Target, an anti-sigma factor antagonist from Actinomycetes: MSETTERPLRPGGLAIRSGAVGSLVLVRLSGALDLATADDLADVLDTQLRTGRDIVLDCTGLDFMAVVGMSLMLGTHRAARAKGRRLIVVTGGNRAVLRPLSVTRVDVLLHLAASIDDACAELSGLAPGSRG

Starting binder, an antibody Fv: VH: EVQLQQSGPELVQPGASVKISCKTSGYTFTDYAIHWVKQSHGKSLEWIGGINPETGDTSYKQSFKDKATLTVDKSSSTAYMELNSLTSEDSAVYYCATSNFDYWGQGTLVTVSA VL: DILLTQSPAILSVSPGERVSFSCRASQSVGPALHWFQQRINGSPRLLIEYVLFSGSGIPSRFSGSGSGTDFTLTINSVESEDIADYYCQQTLGTPPTFGSGTKLEIK

Modelled complex:
């Protein structure tokens, strides 16, 4: 049942690791999310939306995120919500993600979490921040 | 390269206090929590508490609230744990670790002699 | 506190054999279940995080599986350097907790 899927890193590139654990899927990113790499992530997210699981998108490993990445997150958020599911975007303290989200105000349109643990606690109904 | 360098072993008498240091390098100190973990001889690992180095906010396992005090010194990128009123049950190796426990110090042996 | 029960306490296998370590949680921990290796006189080393994801530099012979309350760490072909204690950890609940450990011995 649970599997890890990796996509090759492209020049300038993005690595994507994903795997389902129970009723949710973790999609974990490292590298650059930009025009050259956004389609790879879109394919992964579209596949995961079809499985009917909640999606935890781990962006703590990104060193760059362009506007196209934020558009993809918003589109995925809306698509998940339409199916009664959630997209939670994990930012941690990563300024490469937090700064573009804040400047564009996309941060107020998404469900953000400080860690994968916090995202998972929220999905299981535990109080936010109950973790150390 | 992320490194957590702990202070050396301590041999102490019952009732004394000890302060263990954990000096970090290779990342921005205030970006990640520091956790402290106890390992008694031949036993499993037990979480003691954690500290947010930006705010100084602490969280403790209930059994350690009156035993351990966590602090940080931002200027030296160093976290500290003080253990008070030591007994033989406090004899253990103590580790510091970064967020999500992905980097660990080398451990500090504390021996409380009778 | 969430109790993690590891079984068996000791595994003794020959080089090249496949070995599995069991961890059972007293309540669901979702994907917030991690595995550590600790060699003699060493610090804990993260092997697998979030059930499935290898830590940095971890050999491909290590893998994880499971969900909910039942989790498994597998070494598909044991090597002599794998002699160590193995611990599971959950980080969903507060406090984070560790299992009692399984010692791997190699004949």
């Amino acid at each position: 049942m649970s599997e890890t899927t990796e996509r090759p890193l492209r020049p300038g590139g993005l690595a994507i690791r994903s795997g389902a654990v129970g009723s949710l899927v973790l999609v974990r990113l490292s590298g650059a999310l930009d025009l050259a790499t956004a389609d790879d992530l879109a394919d992964v997210l579209d596949t995961q939306l079809r499985t009917g699981r909640d999606i935890v998108l781990d962006c703590t490993g990104l060193d760059f995120m362009a506007v196209v990445g934020m558009s993809l997150m918003l589109g995925t958020h809306r698509a998940a919500r339409a199916k009664g599911r959630r997209l939670i975007v994990v930012t941690g303290g990563n300024r490469a993600v937090l700064r573009p989200l804040s400047v564009t105000r996309v941060d107020v349109l998404l469900h953000l979490a400080a860690s994968i643990d916090d995202a998972c606690a929220e999905l299981s109904g535990l109080a936010p921040g109950s973790r150390g | 390269e992320v490194q957590l360098q702990q202070s050396g072993p301590e041999l102490v008498q019952p009732g004394a206090s000890v302060k263990i240091s954990c000096k970090t390098s290779g990342y921005t100190f205030t970006d990640y929590a520091i956790h402290w973990v106890k390992q008694s001889h031949g036993k499993s690992l037990e979480w003691i508490g954690g500290i947010n180095p930006e705010t100084g906010d602490t969280s403790y396992k209930q059994s350690f609230k009156d035993k351990a005090t966590l602090t940080v010194d931002k200027s030296s990128s160093t976290a500290y744990m003080e253990l008070n009123s030591l007994t033989s049950e406090d004899s253990a190796v103590y580790y510091c670790a970064t967020s999500n426990f992905d980097y660990w110090g080398q451990g500090t042996l504390v021996t409380v002699s009778a | 506190d969430i109790l993690l029960t590891q079984s068996p306490a000791i595994l003794s296998v020959s080089p090249g054999e496949r070995v599995s370590f069991s961890c059972r949680a007293s309540q669901s921990v979702g994907p917030a279940l991690h595995w550590f290796q600790q060699r003699i006189n060493g610090s804990p080393r993260l092997l697998i995080e979030y059930v499935l994801f290898s830590g940095s530099g971890i050999p491909s012979r290590f893998s994880g599986s499971g969900s909910g309350t039942d989790f498994t760490l597998t070494i598909n072909s044991v090597e002599s350097e794998d002699i160590a204690d193995y611990y599971c950890q959950q980080t969903l609940g507060t406090p984070p907790t560790f299992g009692s450990g399984t010692k791997l011995e190699i004949k």

The site spans the target's strands (Arg17 to Val21, Leu24, Leu26, Arg28) and a helical stretch from Ile116 to Ser124, bordered by loops near both termini. It offers a hydrophobic patch alongside the charges of Arg28 and Asp117, and the starting binder meets it through VL.

Binder residues are marked VH or VL, unmarked residues are the target's, and numbering is sequential along each chain. Each mutant is made from and compared with the parent, the best design so far. All structures and effects on binding are computed, not measured.

## Mutant 1: VL E49W+T91N

VL Glu49, a framework residue, forms a salt bridge with Arg28. VL Thr91, in CDR-L3, hydrogen-bonds to Asp117 and, through its backbone, to Arg131. With both swapped, predicted binding deteriorates sharply versus the parent. No reliable pose emerges. Tryptophan cannot pair its charge with arginine as glutamate does, which is a likely cost, though either swap could be responsible.

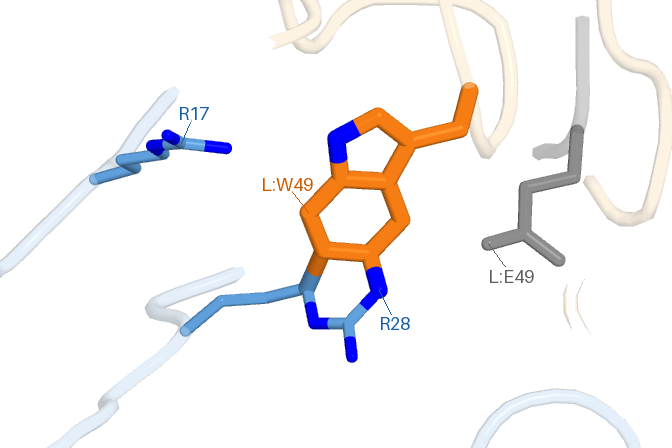
VL E49W near Arg17 and Arg28, with the old side chain gray, the new one orange and target residues blue. Here and below, any dashes link polar atoms that lie close in one sampled model; a bond that most other predictions lack is treated as absent in the text.

## Mutant 2: VL E49Y+T91Y

Tyrosines now replace the same two partners of Arg28 and Asp117. This mutant is predicted to engage the target far less strongly than the parent does. Its placement is uncertain, but two bulky, neutral rings plausibly suit these charged partners poorly.

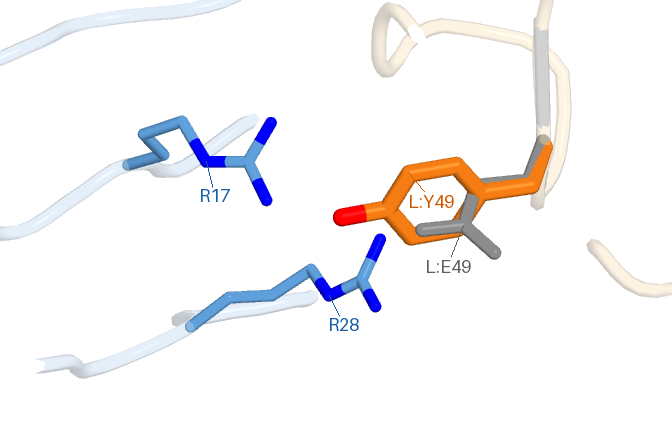
VL E49Y, laid onto the parent's pose, near Arg17 and Arg28.

## Mutant 3: VL A32V+G93L

VL Ala32, in CDR-L1, only grazes Asp117, and VL Gly93, in CDR-L3, has no steady contact. For this mutant, we would expect stronger binding than the parent's, and it becomes the new parent. VL Val32 rests against Asp117 and Cys120, while VL Leu93 reaches Leu126. Both probably bury more nonpolar surface where there was room to spare, but their shares cannot be separated.

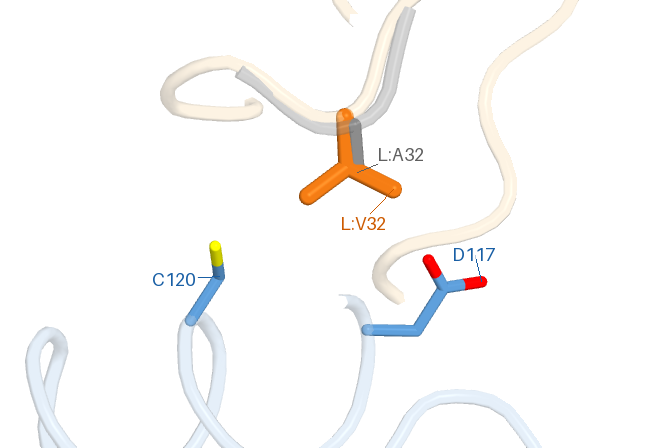
VL A32V with Asp117 and Cys120.

## Mutant 4: VL P31F+F53W

VL Pro31, in CDR-L1, sits against Val21, Leu24 and Cys120. VL Phe53, in CDR-L2, covers Arg17, Ser18, Leu26 and Arg28. With these swaps, the binder may well bind far less avidly, the prediction suggests. No dependable complex forms, perhaps because larger rings crowd spaces that are already filled.

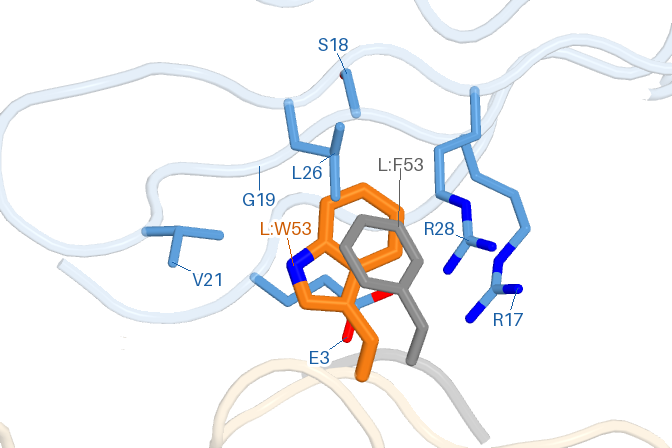
VL F53W among Arg17, Ser18, Leu26 and Arg28.

## Mutant 5: VL E49D+L52W

VL Glu49 pairs with Arg28, and VL Leu52, in CDR-L2, touches Ser2, Gly19 and Val21. Modelled binding falls far below the parent's. VL Asp49 keeps the salt bridge, but VL Trp52 lies on Gly19 and Ala20, the pose shifts, and VL Val51 and VL Ser67 also lose Val21. Keeping the charge appears insufficient when packing around Val21 comes apart.

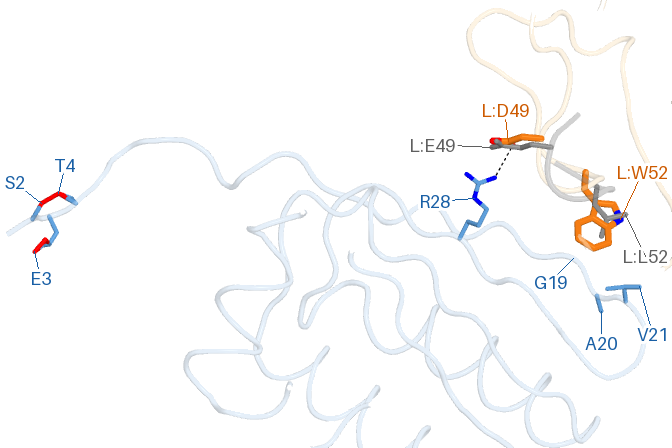
VL E49D+L52W with Gly19, Ala20, Val21 and Arg28.

## Mutant 6: VL P31M+L52T

VL Pro31 and VL Leu52 both contact Val21 in the parent. The mutant is computed to engage the target much less strongly. It has no well-defined pose. Methionine gives up proline's rigidity and threonine is smaller and more polar than leucine, so either might loosen this hydrophobic cluster.

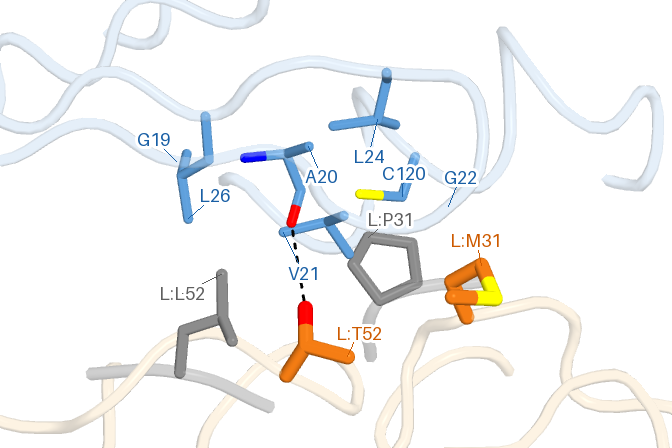
VL P31M+L52T with Gly19, Val21, Leu24 and Cys120.

## Mutant 7: VL L52M+L92N

VL Leu52 meets Ser2, Gly19 and Val21, while VL Leu92, in CDR-L3, lies against Cys120, Ala121 and Leu126. We would expect this mutant to bind far more weakly than the parent. Its contacts cannot be assigned. A polar amide facing a nonpolar patch is one plausible cause, and methionine's flexibility another.

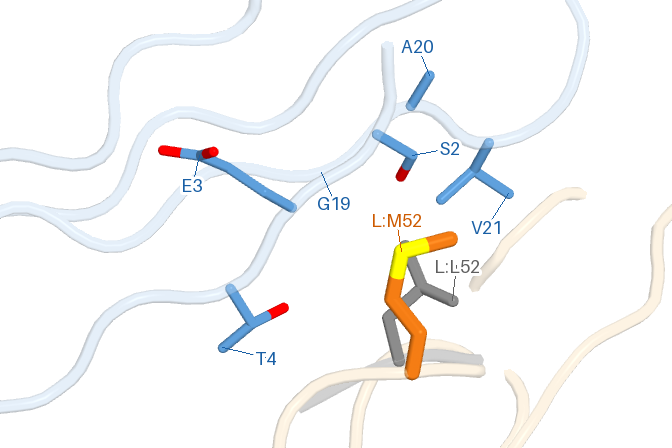
VL L52M near Ser2, Thr4, Gly19 and Val21.

## Mutant 8: VL P31M+E49Q

These swaps remove the proline on Val21, Leu24 and Cys120 and the glutamate paired with Arg28. With them, the binder is predicted to bind far less avidly, and it finds no convincing pose. Glutamine keeps glutamate's shape without its charge, which may matter, but VL P31M could equally explain the loss.

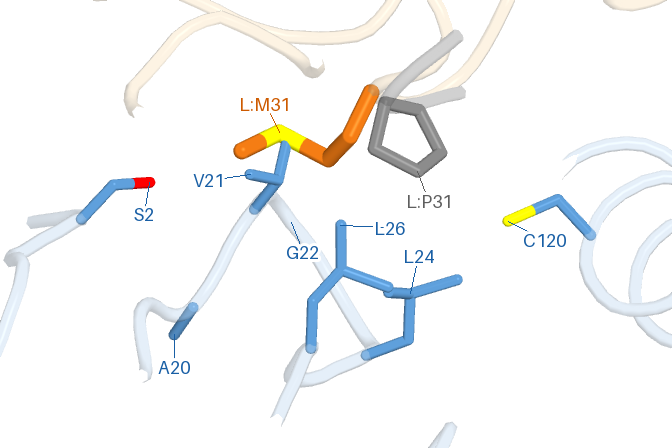
VL P31M, laid onto the parent's pose, with Val21, Leu24 and Cys120.

## Mutant 9: VL E49R+Y50F

Beside the salt bridge of VL Glu49, VL Tyr50 in CDR-L2 contacts Leu26, Arg28, Ile116 and Asp117, hydrogen-bonding to the last. Predicted binding deteriorates greatly versus the parent. The pose is unresolved. Arginine would probably repel Arg28, and phenylalanine has no hydroxyl to offer Asp117.

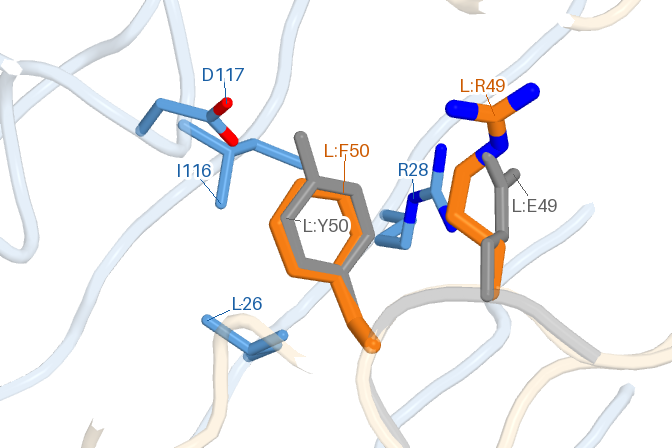
VL E49R+Y50F, laid onto the parent's pose, with Leu26, Arg28, Ile116 and Asp117.

## Mutant 10: VL L52S+L93G

VL Leu52 touches Ser2, Gly19 and Val21, and VL Leu93, here returned to glycine, touches Leu126. The mutant is modelled as engaging the target less strongly than the parent does. VL Ser52 hydrogen-bonds to Thr4 through both side chain and backbone, while VL Gly93 makes no lasting contact. The pose shifts, with VL Phe53 gaining Gly19 and VL Ser67 losing Val21. The new hydrogen bonds apparently do not repay the lost packing.

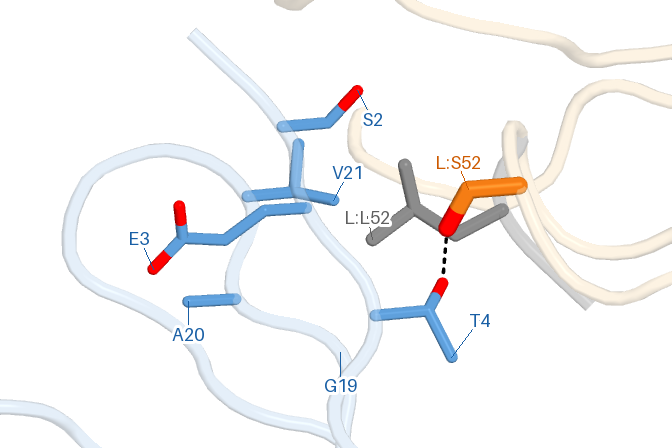
VL L52S near Ser2, Thr4, Gly19 and Val21.

## Mutant 11: VH Y32H + VL L52I

VH Tyr32, in CDR-H1, has no consistent target contact, while VL Leu52 sits on Ser2, Gly19 and Val21. We would expect binding to be stronger than the parent's, and both swaps carry forward. VL Ile52 keeps all three partners and adds Thr4, whereas VH His32 still has none. A better-fitting branched side chain is the likelier explanation, although neither swap is tested alone.

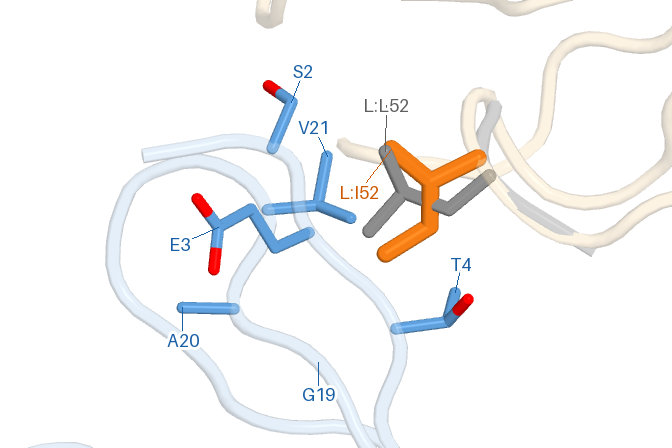
VL L52I near Ser2, Thr4, Gly19 and Val21.

## Mutant 12: VL Y50R+L93F

VL Tyr50 spans Leu26, Arg28, Ile116 and Asp117, and VL Leu93 meets Leu126. With these swaps, the modelled binder may well bind far less avidly. No trustworthy pose results. Arginine might suit Asp117, but it removes the ring and puts positive charge near Arg28. Phenylalanine's bulk may contribute too.

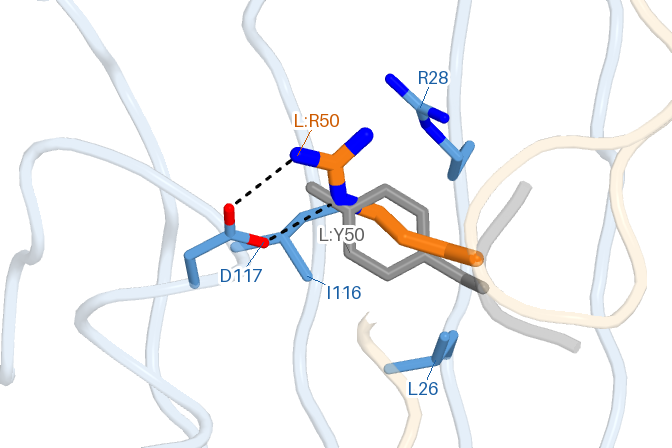
VL Y50R with Leu26, Arg28, Ile116 and Asp117.

## Mutant 13: VL I52V+T91Y

VL Ile52 contacts Ser2, Thr4, Gly19 and Val21, and VL Thr91 hydrogen-bonds to Asp117. Computed binding drops steeply versus the parent. VL Val52 keeps the same partners. VL Tyr91 leans on Asp117 without the hydrogen bond, and VL Val32 loses that residue. Backbone hydrogen bonds appear from VL Tyr91 to Arg131 and from VL Gly66 to Ser2, but the disturbance at Asp117 probably outweighs them.

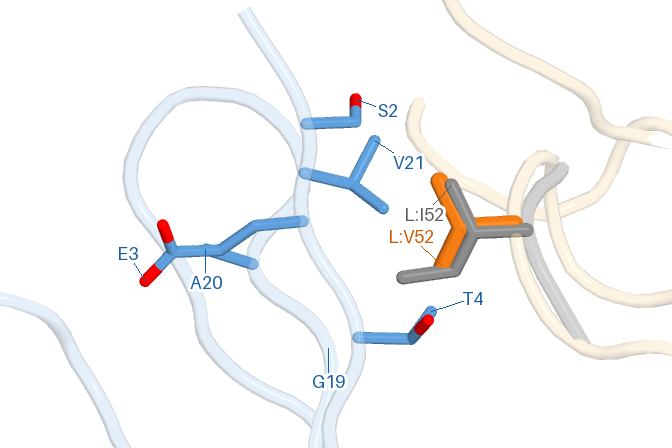
VL I52V near Ser2, Thr4, Gly19 and Val21.

## Mutant 14: VL V32D+T94A

VL Val32 rests on Asp117 and Cys120. VL Thr94, in CDR-L3, lies against Arg131 and Gly132 and hydrogen-bonds to their backbone. The mutant is predicted to engage the target far less strongly than the parent does. It docks differently: VL Asp32 touches Ala66 and Val67, hydrogen-bonding to the latter's backbone, and the backbone of VL Ala94 bonds to Asp34. Repulsion from Asp117 and loss of the threonine hydroxyl could each disfavor the original site.

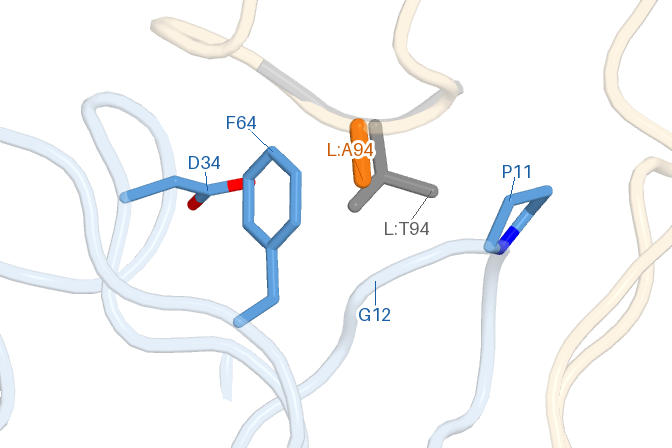
VL T94A, with the parent laid onto the mutant's pose, near Pro11, Gly12, Asp34 and Phe64.

## Mutant 15: VL P31F+Y50F

VL Pro31 fits against Val21, Leu24 and Cys120, and VL Tyr50 hydrogen-bonds to Asp117. We would expect much weaker binding than the parent's. The mutant cannot be placed with confidence. Crowding near Val21, the missing hydroxyl or both may be responsible.

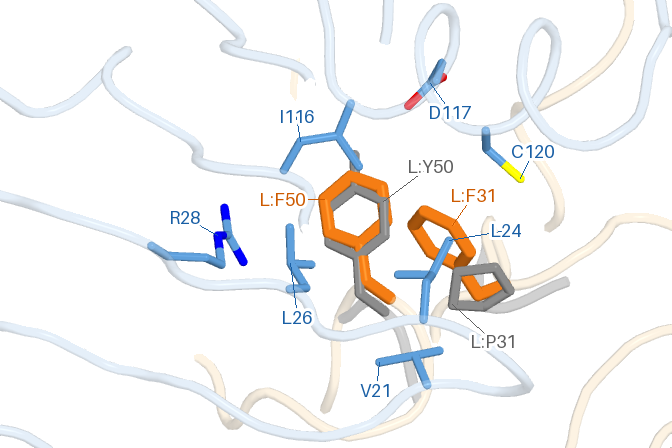
VL P31F+Y50F with Val21, Leu24, Asp117 and Cys120.

## Mutant 16: VL G30S+P31A

VL Gly30, in CDR-L1, has no steady partner, while VL Pro31 touches Val21, Leu24 and Cys120. With these swaps, the binder is predicted to bind more avidly, and it becomes the parent. VL Ser30 just brushes Leu24, Cys120 and Ser124, and VL Ala31 retains only Val21. These contacts do not readily explain the gain.

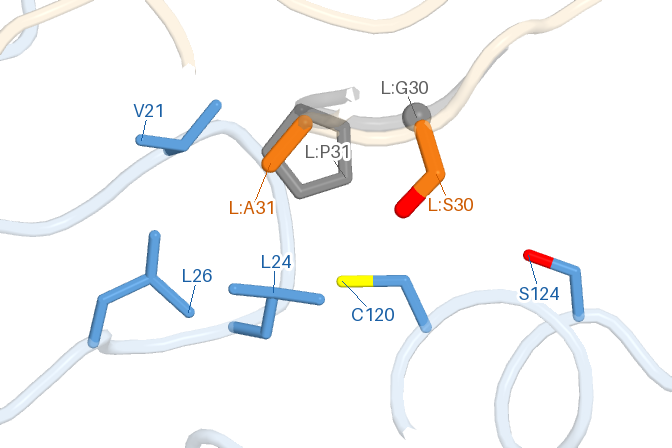
VL G30S+P31A with Val21, Leu24, Cys120 and Ser124.

## Mutant 17: VL I52T+F53G

VL Ile52 now contacts Thr4, Gly19 and Val21, and VL Phe53 covers Thr4, Arg17, Ser18, Leu26 and Arg28. Predicted binding deteriorates severely versus the parent. No clear pose remains, probably because CDR-L2 loses much of the nonpolar surface it lays across the strands.

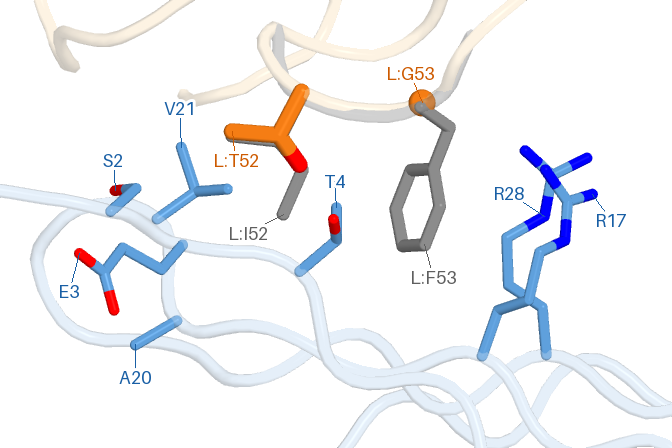
VL I52T+F53G, laid onto the parent's pose, with Thr4, Arg17, Val21 and Arg28.

## What the target wants

The best design is mutant 16, which carries VH Y32H and VL G30S+P31A+A32V+L52I+G93L. It is predicted to bind far better than the starting binder, through a confidently modelled interface.

Final sequence: VH: EVQLQQSGPELVQPGASVKISCKTSGYTFTDHAIHWVKQSHGKSLEWIGGINPETGDTSYKQSFKDKATLTVDKSSSTAYMELNSLTSEDSAVYYCATSNFDYWGQGTLVTVSA VL: DILLTQSPAILSVSPGERVSFSCRASQSVSAVLHWFQQRINGSPRLLIEYVIFSGSGIPSRFSGSGSGTDFTLTINSVESEDIADYYCQQTLLTPPTFGSGTKLEIK

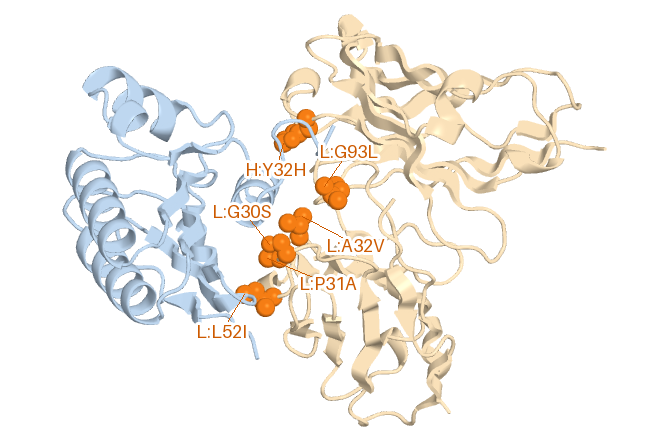
The final complex, with the target pale blue, the binder pale orange and side chains that differ from the start as orange spheres.

The predictions favor a closely fitted hydrophobic surface held by a few polar anchors. VL Ala31, VL Val51, VL Ile52 and VL Ser67 gather around Val21, the ring of VL Phe53 covers the strands, and aliphatic VL Val32 and VL Leu92 meet the helix at Cys120. The anchors are VL Glu49 for Arg28, the hydroxyls of VL Tyr50 and VL Thr91 for Asp117, and VL Thr94 for the target's C-terminal backbone.

Predicted gains come with modest swaps that leave those anchors intact: small residues at VL 30 and 31, and branched aliphatic ones at VL 32, 52 and 93. The predictions disfavor large side chains at VL 31 or 91, tryptophan at VL 52 or 53, polar residues at VL 52 or 92, and stripping the ring from VL 53. They also argue against removing an anchor or facing Arg28 or Asp117 with a like charge. Because every mutant carries two swaps, each single-position preference remains an inference.